The target was the bacterial addiction module toxin RelE.

Target sequence: MQRRGELLPRARKDLEALPLSIQDQIIAKIELLRDFPELGPAMVDAFQGYRAILAAKNSYRVVYRILADDLVEVAYIRQCARQTRLRLVRGKE

Starting antibody Fv, with heavy (HC) and light (LC) chains each numbered sequentially: VH: QVQLVQSGAEVKKPGASVKVSCKAFGYTFTKYYIHWVRQAPGQGLEWVGWIYPRYELINYAQKFQGRVTMTRDTSISTAYMELSRLRSDDTAVYYCARIKRGRYYFDIWGQGTMVTVSS VL: DIQMTQSPSSVSASVGDRVTIACRASESVSNYFNWYQQRPGKAPQLLIYAASSLQSGVPSRFSGSGSGTDFTLTINSLQPEDFATYYCQQLYYNPLTFGGGTKLEIK

In silico complex, binder last:
């Protein structure tokens, strides 16, 4: 049974700034989170309680959390810097 | 059959608003983007914006930002486009068209809705 | 915004002729590029997607080529039903944009 998915205003704005093909790939990954909400590893420190997953050929990081009522809430989407991909790349996808 | 069926023609005065509906048949409404494209008489095609019904995610062409509102009702598989503060140069046929998530083309178009704005 | 420049704006041709329509994007759109046919009084219909892939039900006399910025629609051996207006379209970046159209008229 799929969970509900919601996009916070920041996440919607982040998506609106992206090419359609990239938006579509990110939406596809968000759909996976409705079935597999723990797919993204947990974040630490200031982002405790959040999870992140890579999308669009590891070029974007989708930051989300799992809330009560089986809700997956996407908080924001950030482009990975070439070097910053090290935190989430290759073994955490 | 798979189709998009739009509401009927409308005649409006400058300054009014119009709300056009687009009802989907024969497919899973929430798996497709709905785009709105208009065509003034004798002119080409102009993209207005899109909605992704599952999340009500929207994107408007900058030209229409502030005057257009796109919504949907997933219980009746219907998308809506409302255009406010109408001007005579908003006179056009307004089409809805779909793009399947993961694809990048308009495979099905609605029949079009003529909106005429006249004094 | 990506501008789509379509040429010619109109062409007059006879049944059986070969016609080529060009479309140029102001920036690369990769293969996120389509061709549509619009008959008078009707909604546009998809002909070619991804620059060169023929939509189901479209006759093989239609073909598309190109990538990046320069694209071509070719119609071999024109038929009476091919007299219509043709639009190119990119969907690589928002706003989605169309070419100005090419009206294909019977000579």
């Amino acid at each position: 049974m799929q969970r509900r998915g919601e996009l916070l205003p920041r996440a919607r704005k982040d998506l609106e700034a992206l090419p359609l093909s990239i938006q579509d790939q990110i939406i596809a990954k968000i759909e996976l989170l409705r079935d597999f909400p723990e797919l993204g590893p947990a974040m630490v420190d200031a982002f405790q309680g959040y999870r992140a997953i890579l999308a669009a050929k590891n070029s974007y990081r989708v930051v989300y959390r799992i809330l009560a009522d089986d809700l997956v809430e996407v908080a924001y989407i950030r482009q990975c810097a070439r070097q910053t991909r090290l935190r989430l790349v290759r073994g955490k996808e | 059959q798979v189709q998009l069926v739009q509401s009927g023609a409308e005649v409006k005065k400058p300054g009014a608003s119009v709300k056009v509906s687009c009802k989907a048949f024969g497919y899973t409404f929430t798996k497709y983007y709905i785009h709105w494209v208009r065509q003034a008489p004798g002119q080409g095609l102009e993209w207005v914006g899109w909605i992704y019904p599952r999340y009500e995610l929207i994107n408007y062409a900058q030209k229409f930002q502030g005057r257009v509102t796109m919504t949907r009702d997933t219980s009746i598989s219907t998308a809506y486009m409302e255009l406010s503060r109408l001007r005579s140069d908003d006179t056009a046929v307004y089409y809805c068209a779909r793009i399947k998530r993961g694809r990048y083309y308009f495979d099905i178009w609605g029949q079009g809705t003529m909106v005429t704005v006249s004094s | 915004d990506i501008q789509m420049t379509q040429s010619p704006s109109s062409v007059s041709a006879s049944v059986g002729d070969r016609v080529t329509i060009a479309c140029r994007a102001s920036e690369s759109v990769s293969n996120y590029f389509n061709w549509y046919q619009q008959r008078p009084g009707k909604a546009p219909q998809l002909l070619i997607y991804a620059a060169s892939s023929l939509q189901s039900g479209v006759p093989s006399r239609f073909s598309g080529s190109g990538s990046g910025t320069d694209f071509t629609l070719t119609i071999n051996s024109l038929q009476p039903e091919d007299f219509a207006t043709y639009y190119c379209q990119q969907l690589y970046y928002n706003p989605l944009t169309f070419g100005g159209g090419t009206k294909l008229e019977i000579k």

All structures and binding changes described here were predicted by computation, not measured.

Trial 1 made HC I58Y + LC L96M, in CDR-H2 and CDR-L3. The starting design had no reliable placement on the target, so neither old residue had contacts that could be assigned. The variant came out behind in the prediction. Its placement was also uncertain, and the starting design remained the incumbent.

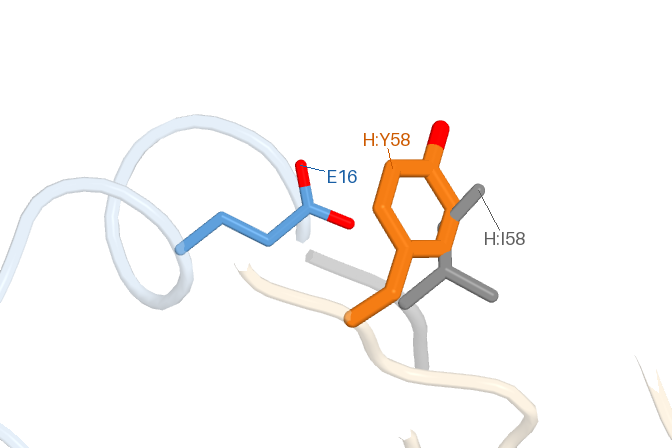
HC I58Y beside target E16, with the old side chain in gray, the new one in orange and the target in blue. The close-ups each come from a single predicted structure, whose polar contacts are dashed; the text counts only contacts that most of the models share.

Trial 2 made HC Y55H, exchanging a CDR-H2 tyrosine with unknown partners for a smaller, more polar ring. This was predicted to weaken binding, and it was dropped. No dependable complex emerged to explain the loss.

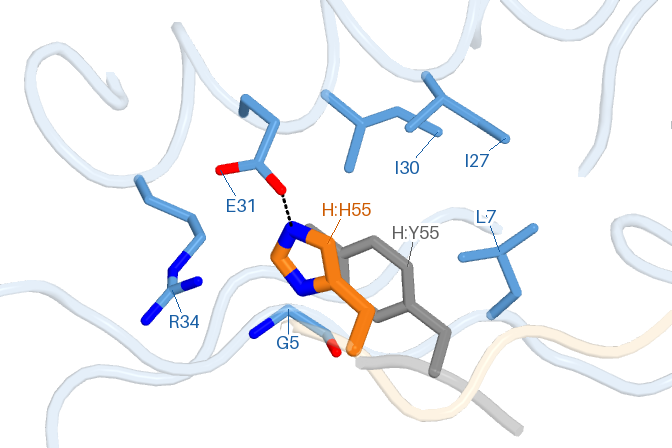
HC Y55H among target G5, L7, I27, I30, E31 and R34.

Trial 3 combined HC I58L + LC L91H, a conservative change in CDR-H2 and a polar one in CDR-L3, again with no contacts known beforehand. The pair was inferior by the score. The binding mode stayed unresolved, and neither mutation was kept.

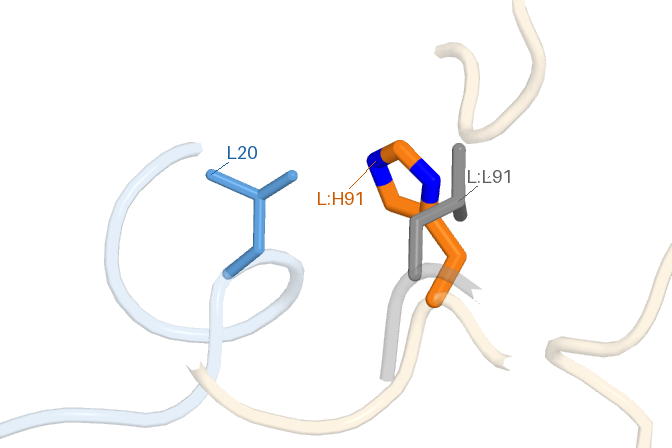
LC L91H near target L20.

Trial 4 made HC R54K + HC R101L + LC Y32F, which kept one positive charge, removed another and deleted a hydroxyl, all at positions without established partners. The modelled interaction got weaker. With the Fv still not clearly placed, no cause could be identified, and the incumbent stood.

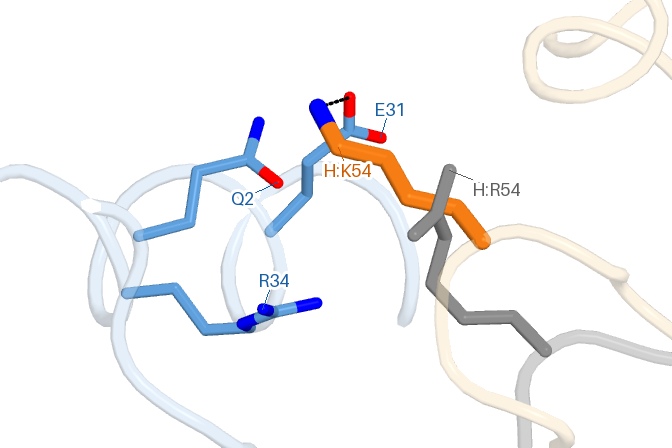
HC R54K with target Q2, E31 and R34.

Trial 5 introduced an aromatic ring and two lysines through HC I58Y + HC N59K + HC R101K. What the old residues touched was likewise unknown. The variant came out behind the starting design in the prediction and was discarded, leaving no trustworthy interface to interpret.

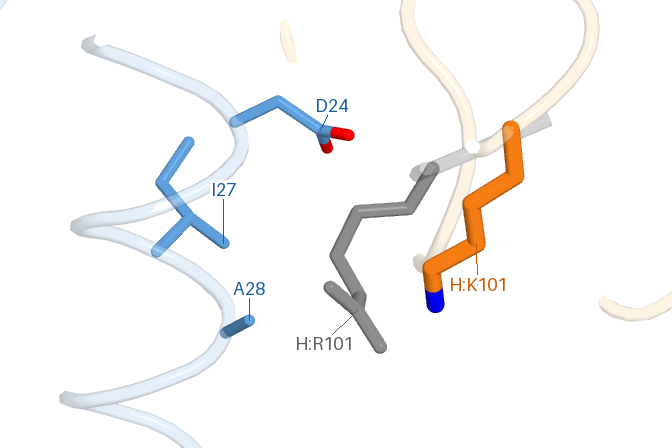
HC R101K beside target D24, I27 and A28.

Trial 6 made HC I58K + LC Y93D, putting charges at two positions whose contacts were undefined. The pair was predicted to strengthen binding, and the variant became the incumbent. The Fv now had a defined position, with HC K58 in a backbone hydrogen bond with target E16 and LC D93 against target P19. A lysine near a glutamate may have been electrostatically favorable, although no salt bridge appeared and neither mutation could be credited alone.

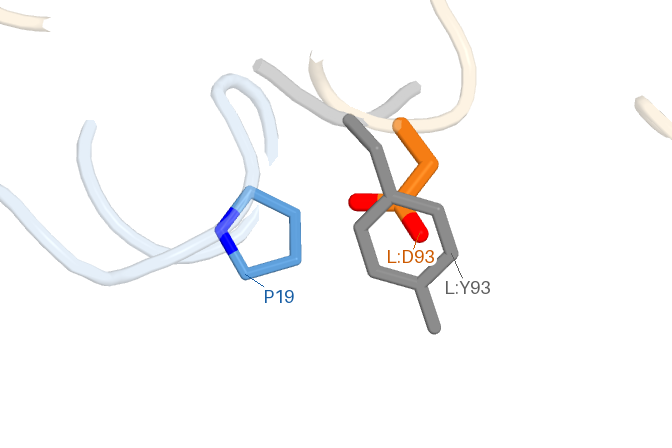
LC Y93D next to target P19.

Trial 7 made HC E56Q + HC K58Y. In the incumbent, these residues formed backbone hydrogen bonds with target R12 and E16, respectively. The modelled interaction got weaker, and both mutations were dropped. HC Q56 kept its bond, whereas HC Y58 only rested against target E16. HC L57 also lost its contact with that glutamate, while HC W50 gained one with target L20. A poorer fit around target E16 was a plausible cause, though the lost charge at HC 56 could have contributed.

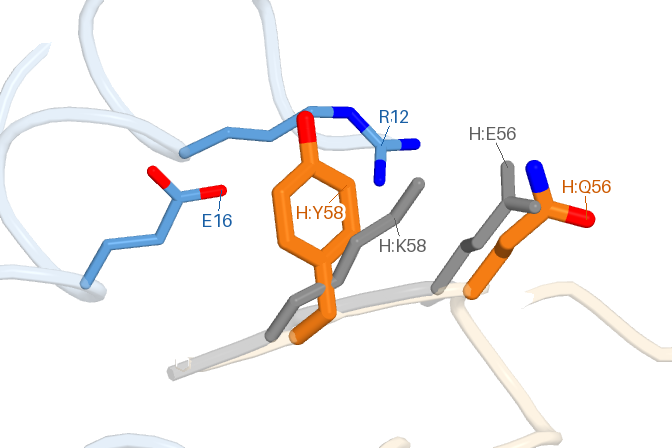
HC E56Q + HC K58Y with target R12 and E16.

Trial 8 made LC Y92A, removing a ring that only grazed target P19 and S21. The mutation was predicted to be harmless but brought no clear gain, so the incumbent was unchanged. The alanine still brushed target P19, and the ring had apparently contributed little.

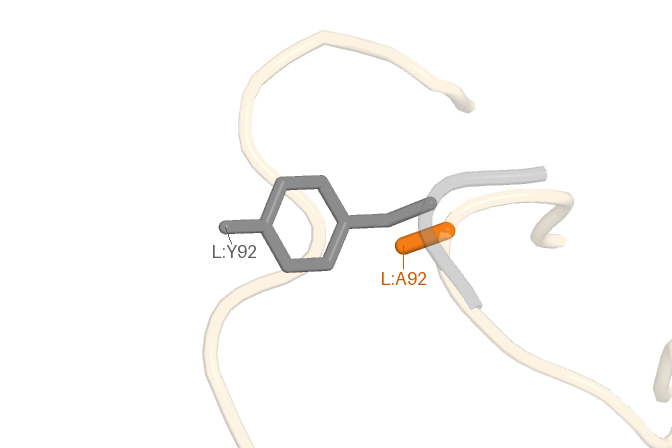
LC Y92A, with no target residue close enough to be drawn.

Trial 9 made HC W50Q + HC K58Y. The tryptophan had lain against target Q23, and the lysine had shared a backbone hydrogen bond with target E16. The variant was inferior by the score and was set aside. It could no longer be placed reliably. Losing the broad indole surface may have mattered, but tyrosine at HC 58 had also appeared in the losing variants of trials 1, 5 and 7, never alone.

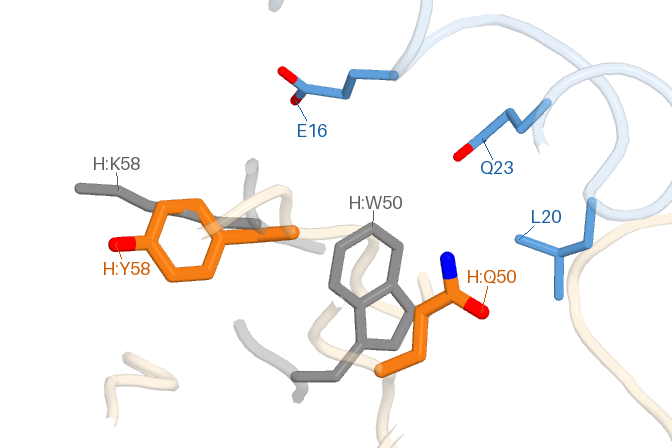
HC W50Q + HC K58Y near target E16, L20 and Q23.

Trial 10 made HC Y104V in CDR-H3, where the tyrosine touched target S21 and hydrogen-bonded to target D24. The variant came out about level in the prediction, and the incumbent kept its tyrosine. Valine made no persistent contact with the target, while HC W50 picked up target L20. Either that contact compensated, or the tyrosine's hydrogen bond was worth little, as can happen when water competes for the same groups.

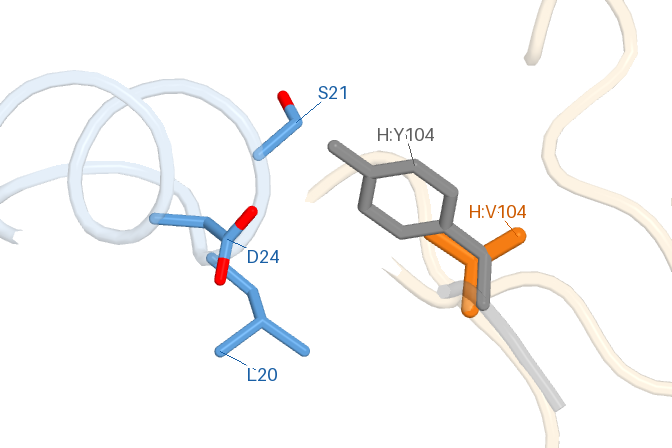
HC Y104V beside target L20, S21 and D24.

Trial 11 made HC R54H + HC Y55N. The arginine had formed a salt bridge with target E31 while sitting near the like charge of target R34. The tyrosine had contacted target G5, L7 and E31, with a hydrogen bond to that glutamate and a backbone bond to target R12. The pair was predicted to weaken binding greatly and was rejected. The complex lost its defined geometry, possibly because the shorter side chains gave up both links to target E31 along with the tyrosine's packing surface.

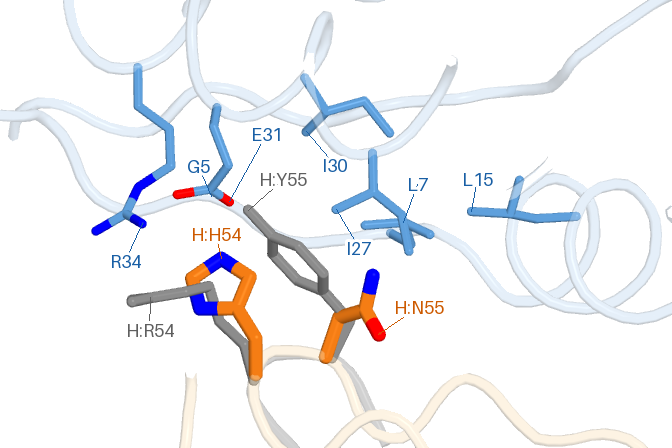
HC R54H + HC Y55N laid onto the earlier design's pose, with target G5, L7, L15, I27, I30, E31 and R34.

Trial 12 made HC R54K + HC R101F + LC Y92A. HC R54 had paired with target E31, and LC Y92 had skimmed target P19 and S21. HC R101 had held target D24 through a salt bridge and a hydrogen bond to its backbone, while lying along target I27 and A28. The variant came out ahead in the prediction, and all three mutations entered the incumbent.

HC K54 kept the salt bridge, still close to target R34, and HC F101 covered target D24, I27 and A28. HC Y33 traded its contact with target I27 for packing and a hydrogen bond at target Q23, HC Y104 reached target L20, and LC D93 left target P19. The phenyl ring may have suited this partly nonpolar helix face well enough to offset the lost salt bridge. It was not tested alone, however, and only LC Y92A had been isolated, with no clear effect.

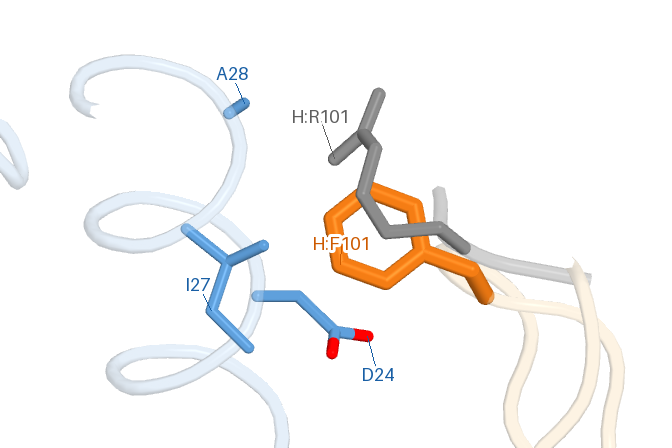
HC R101F against target D24, I27 and A28.

Trial 13 made HC R103F + LC N94V. The arginine had only glancing contact with target L20 and D24, whereas the asparagine hydrogen-bonded to the backbone of target L18. The modelled interaction got much weaker, so the incumbent stood. No clear binding mode remained. Valine's side chain cannot form a hydrogen bond, which suggested a lost anchor on the target loop, though the new phenylalanine could also have been responsible.

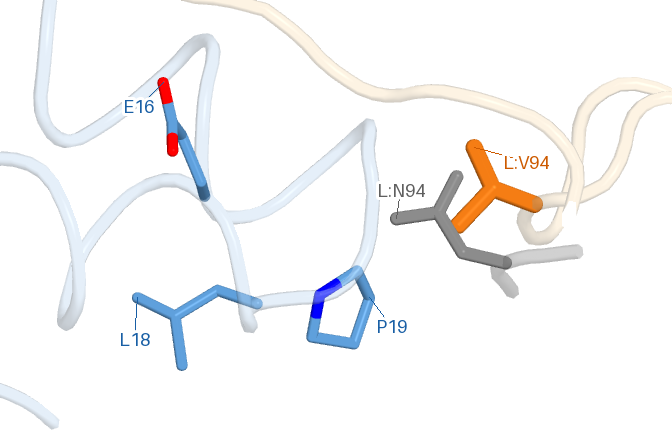
LC N94V near target E16, L18 and P19.

Trial 14 replaced three tyrosines through HC Y33F + HC Y55F + LC Y32L. HC Y33 had contacted target L20, Q23 and D24, hydrogen-bonding to the latter two. HC Y55 had touched target L7 and bonded to target E31 and, by a backbone bond, R12. LC Y32 had rested on target S21. The set was predicted to be very harmful and was dropped. The Fv's position became uncertain. Since phenylalanine keeps the ring, the missing HC hydroxyls were plausible causes, but their effect could not be separated from the loss of the LC ring.

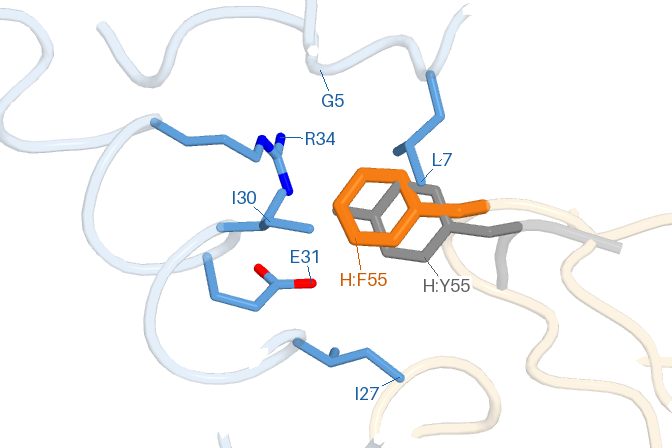
HC Y55F among target G5, L7, I27, I30, E31 and R34.

Trial 15 made HC I99N, at a CDR-H3 position in marginal contact with target L20. The variant was far superior by the score and became the incumbent. The asparagine itself still only grazed that leucine, but HC Y104 gained packing against target D24, and LC L96 against target L20. The residue's own contacts did not explain so large a gain. It may have acted indirectly, letting the neighboring loops settle closer to the target.

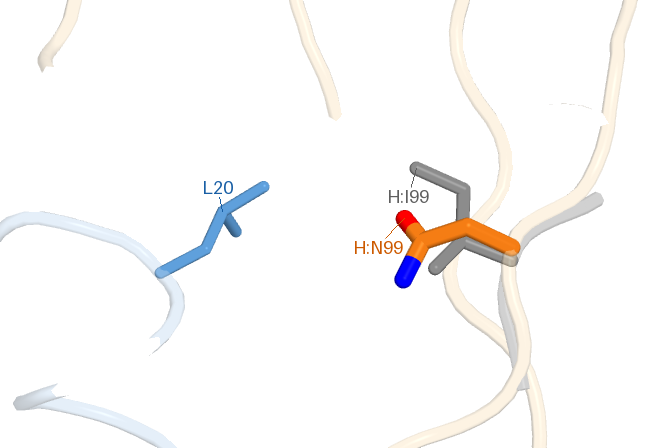
HC I99N beside target L20.

Trial 16 made HC Y52H + HC Y55N + HC Y104V. HC Y52 had leaned on target I27, and HC Y55 had engaged target L7, R12 and E31. HC Y104 had spanned target L20, S21 and D24, hydrogen-bonding to the aspartate. The variant came out far behind in the prediction and was not kept. It had no dependable placement. HC Y104V had been neutral on an earlier incumbent, and HC Y55N had featured in another large loss, so suspicion fell on CDR-H2, although HC Y104 had since gained contacts.

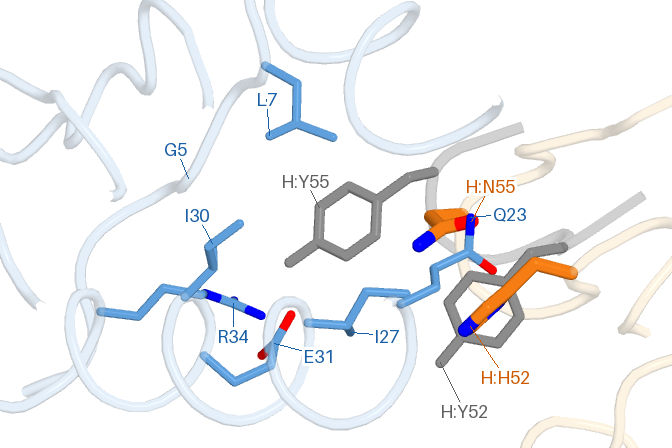
HC Y52H + HC Y55N with target G5, L7, Q23, I27, I30, E31 and R34.

The best design was the incumbent from trial 15, carrying HC R54K + HC I58K + HC I99N + HC R101F + LC Y92A + LC Y93D. It came out far ahead of the start in the prediction, with a confidently modelled interface.

Final sequence: VH: QVQLVQSGAEVKKPGASVKVSCKAFGYTFTKYYIHWVRQAPGQGLEWVGWIYPKYELKNYAQKFQGRVTMTRDTSISTAYMELSRLRSDDTAVYYCARNKFGRYYFDIWGQGTMVTVSS VL: DIQMTQSPSSVSASVGDRVTIACRASESVSNYFNWYQQRPGKAPQLLIYAASSLQSGVPSRFSGSGSGTDFTLTINSLQPEDFATYYCQQLADNPLTFGGGTKLEIK

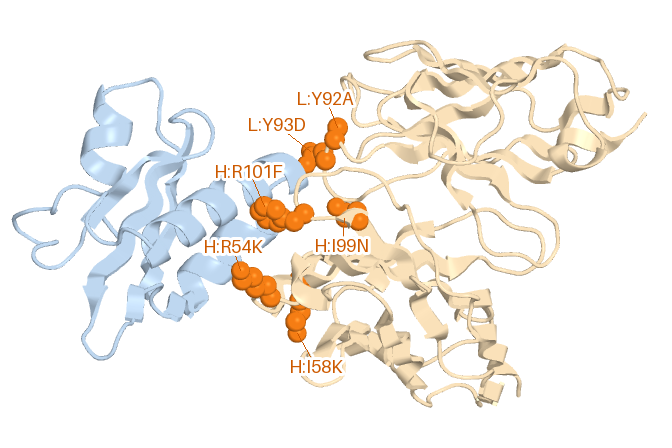
The whole final complex, with the target in pale blue, the binder in pale orange and the side chains that differ from the start as orange spheres.

Overall, the predictions favored aromatic side chains along the target helix from L20 to E31, supported by hydrogen bonds. HC Y33, W50 and Y104, with LC Y32 and L96, covered target L20, S21, Q23 and D24, while HC Y52 and F101 met the nonpolar patch around target I27. Target D24 took hydrogen bonds from HC Y33, HC Y104 and the HC G102 backbone, and did not require a salt bridge. The clearest single preference was asparagine over isoleucine at HC 99, despite its slight direct contact.

Around that core, the predictions favored a positive residue at HC 54 and tyrosine at HC 55 facing target E31, and a hydrogen-bonding side chain at LC 94 for the target L18 backbone. HC E56, L57, K58 and N59 ran along target R12 to E16, with the leucine supplying packing and the others hydrogen bonds involving backbone. LC 92 tolerated losing its ring, as did HC 104 on an earlier incumbent.

The predictions argued against replacing HC Y55, since every variant that did so fell behind. They also disfavored tyrosine at HC 58 and replacements of HC Y33, W50, Y52 and R103 or LC Y32 and N94, though those cautions rested only on combined mutations.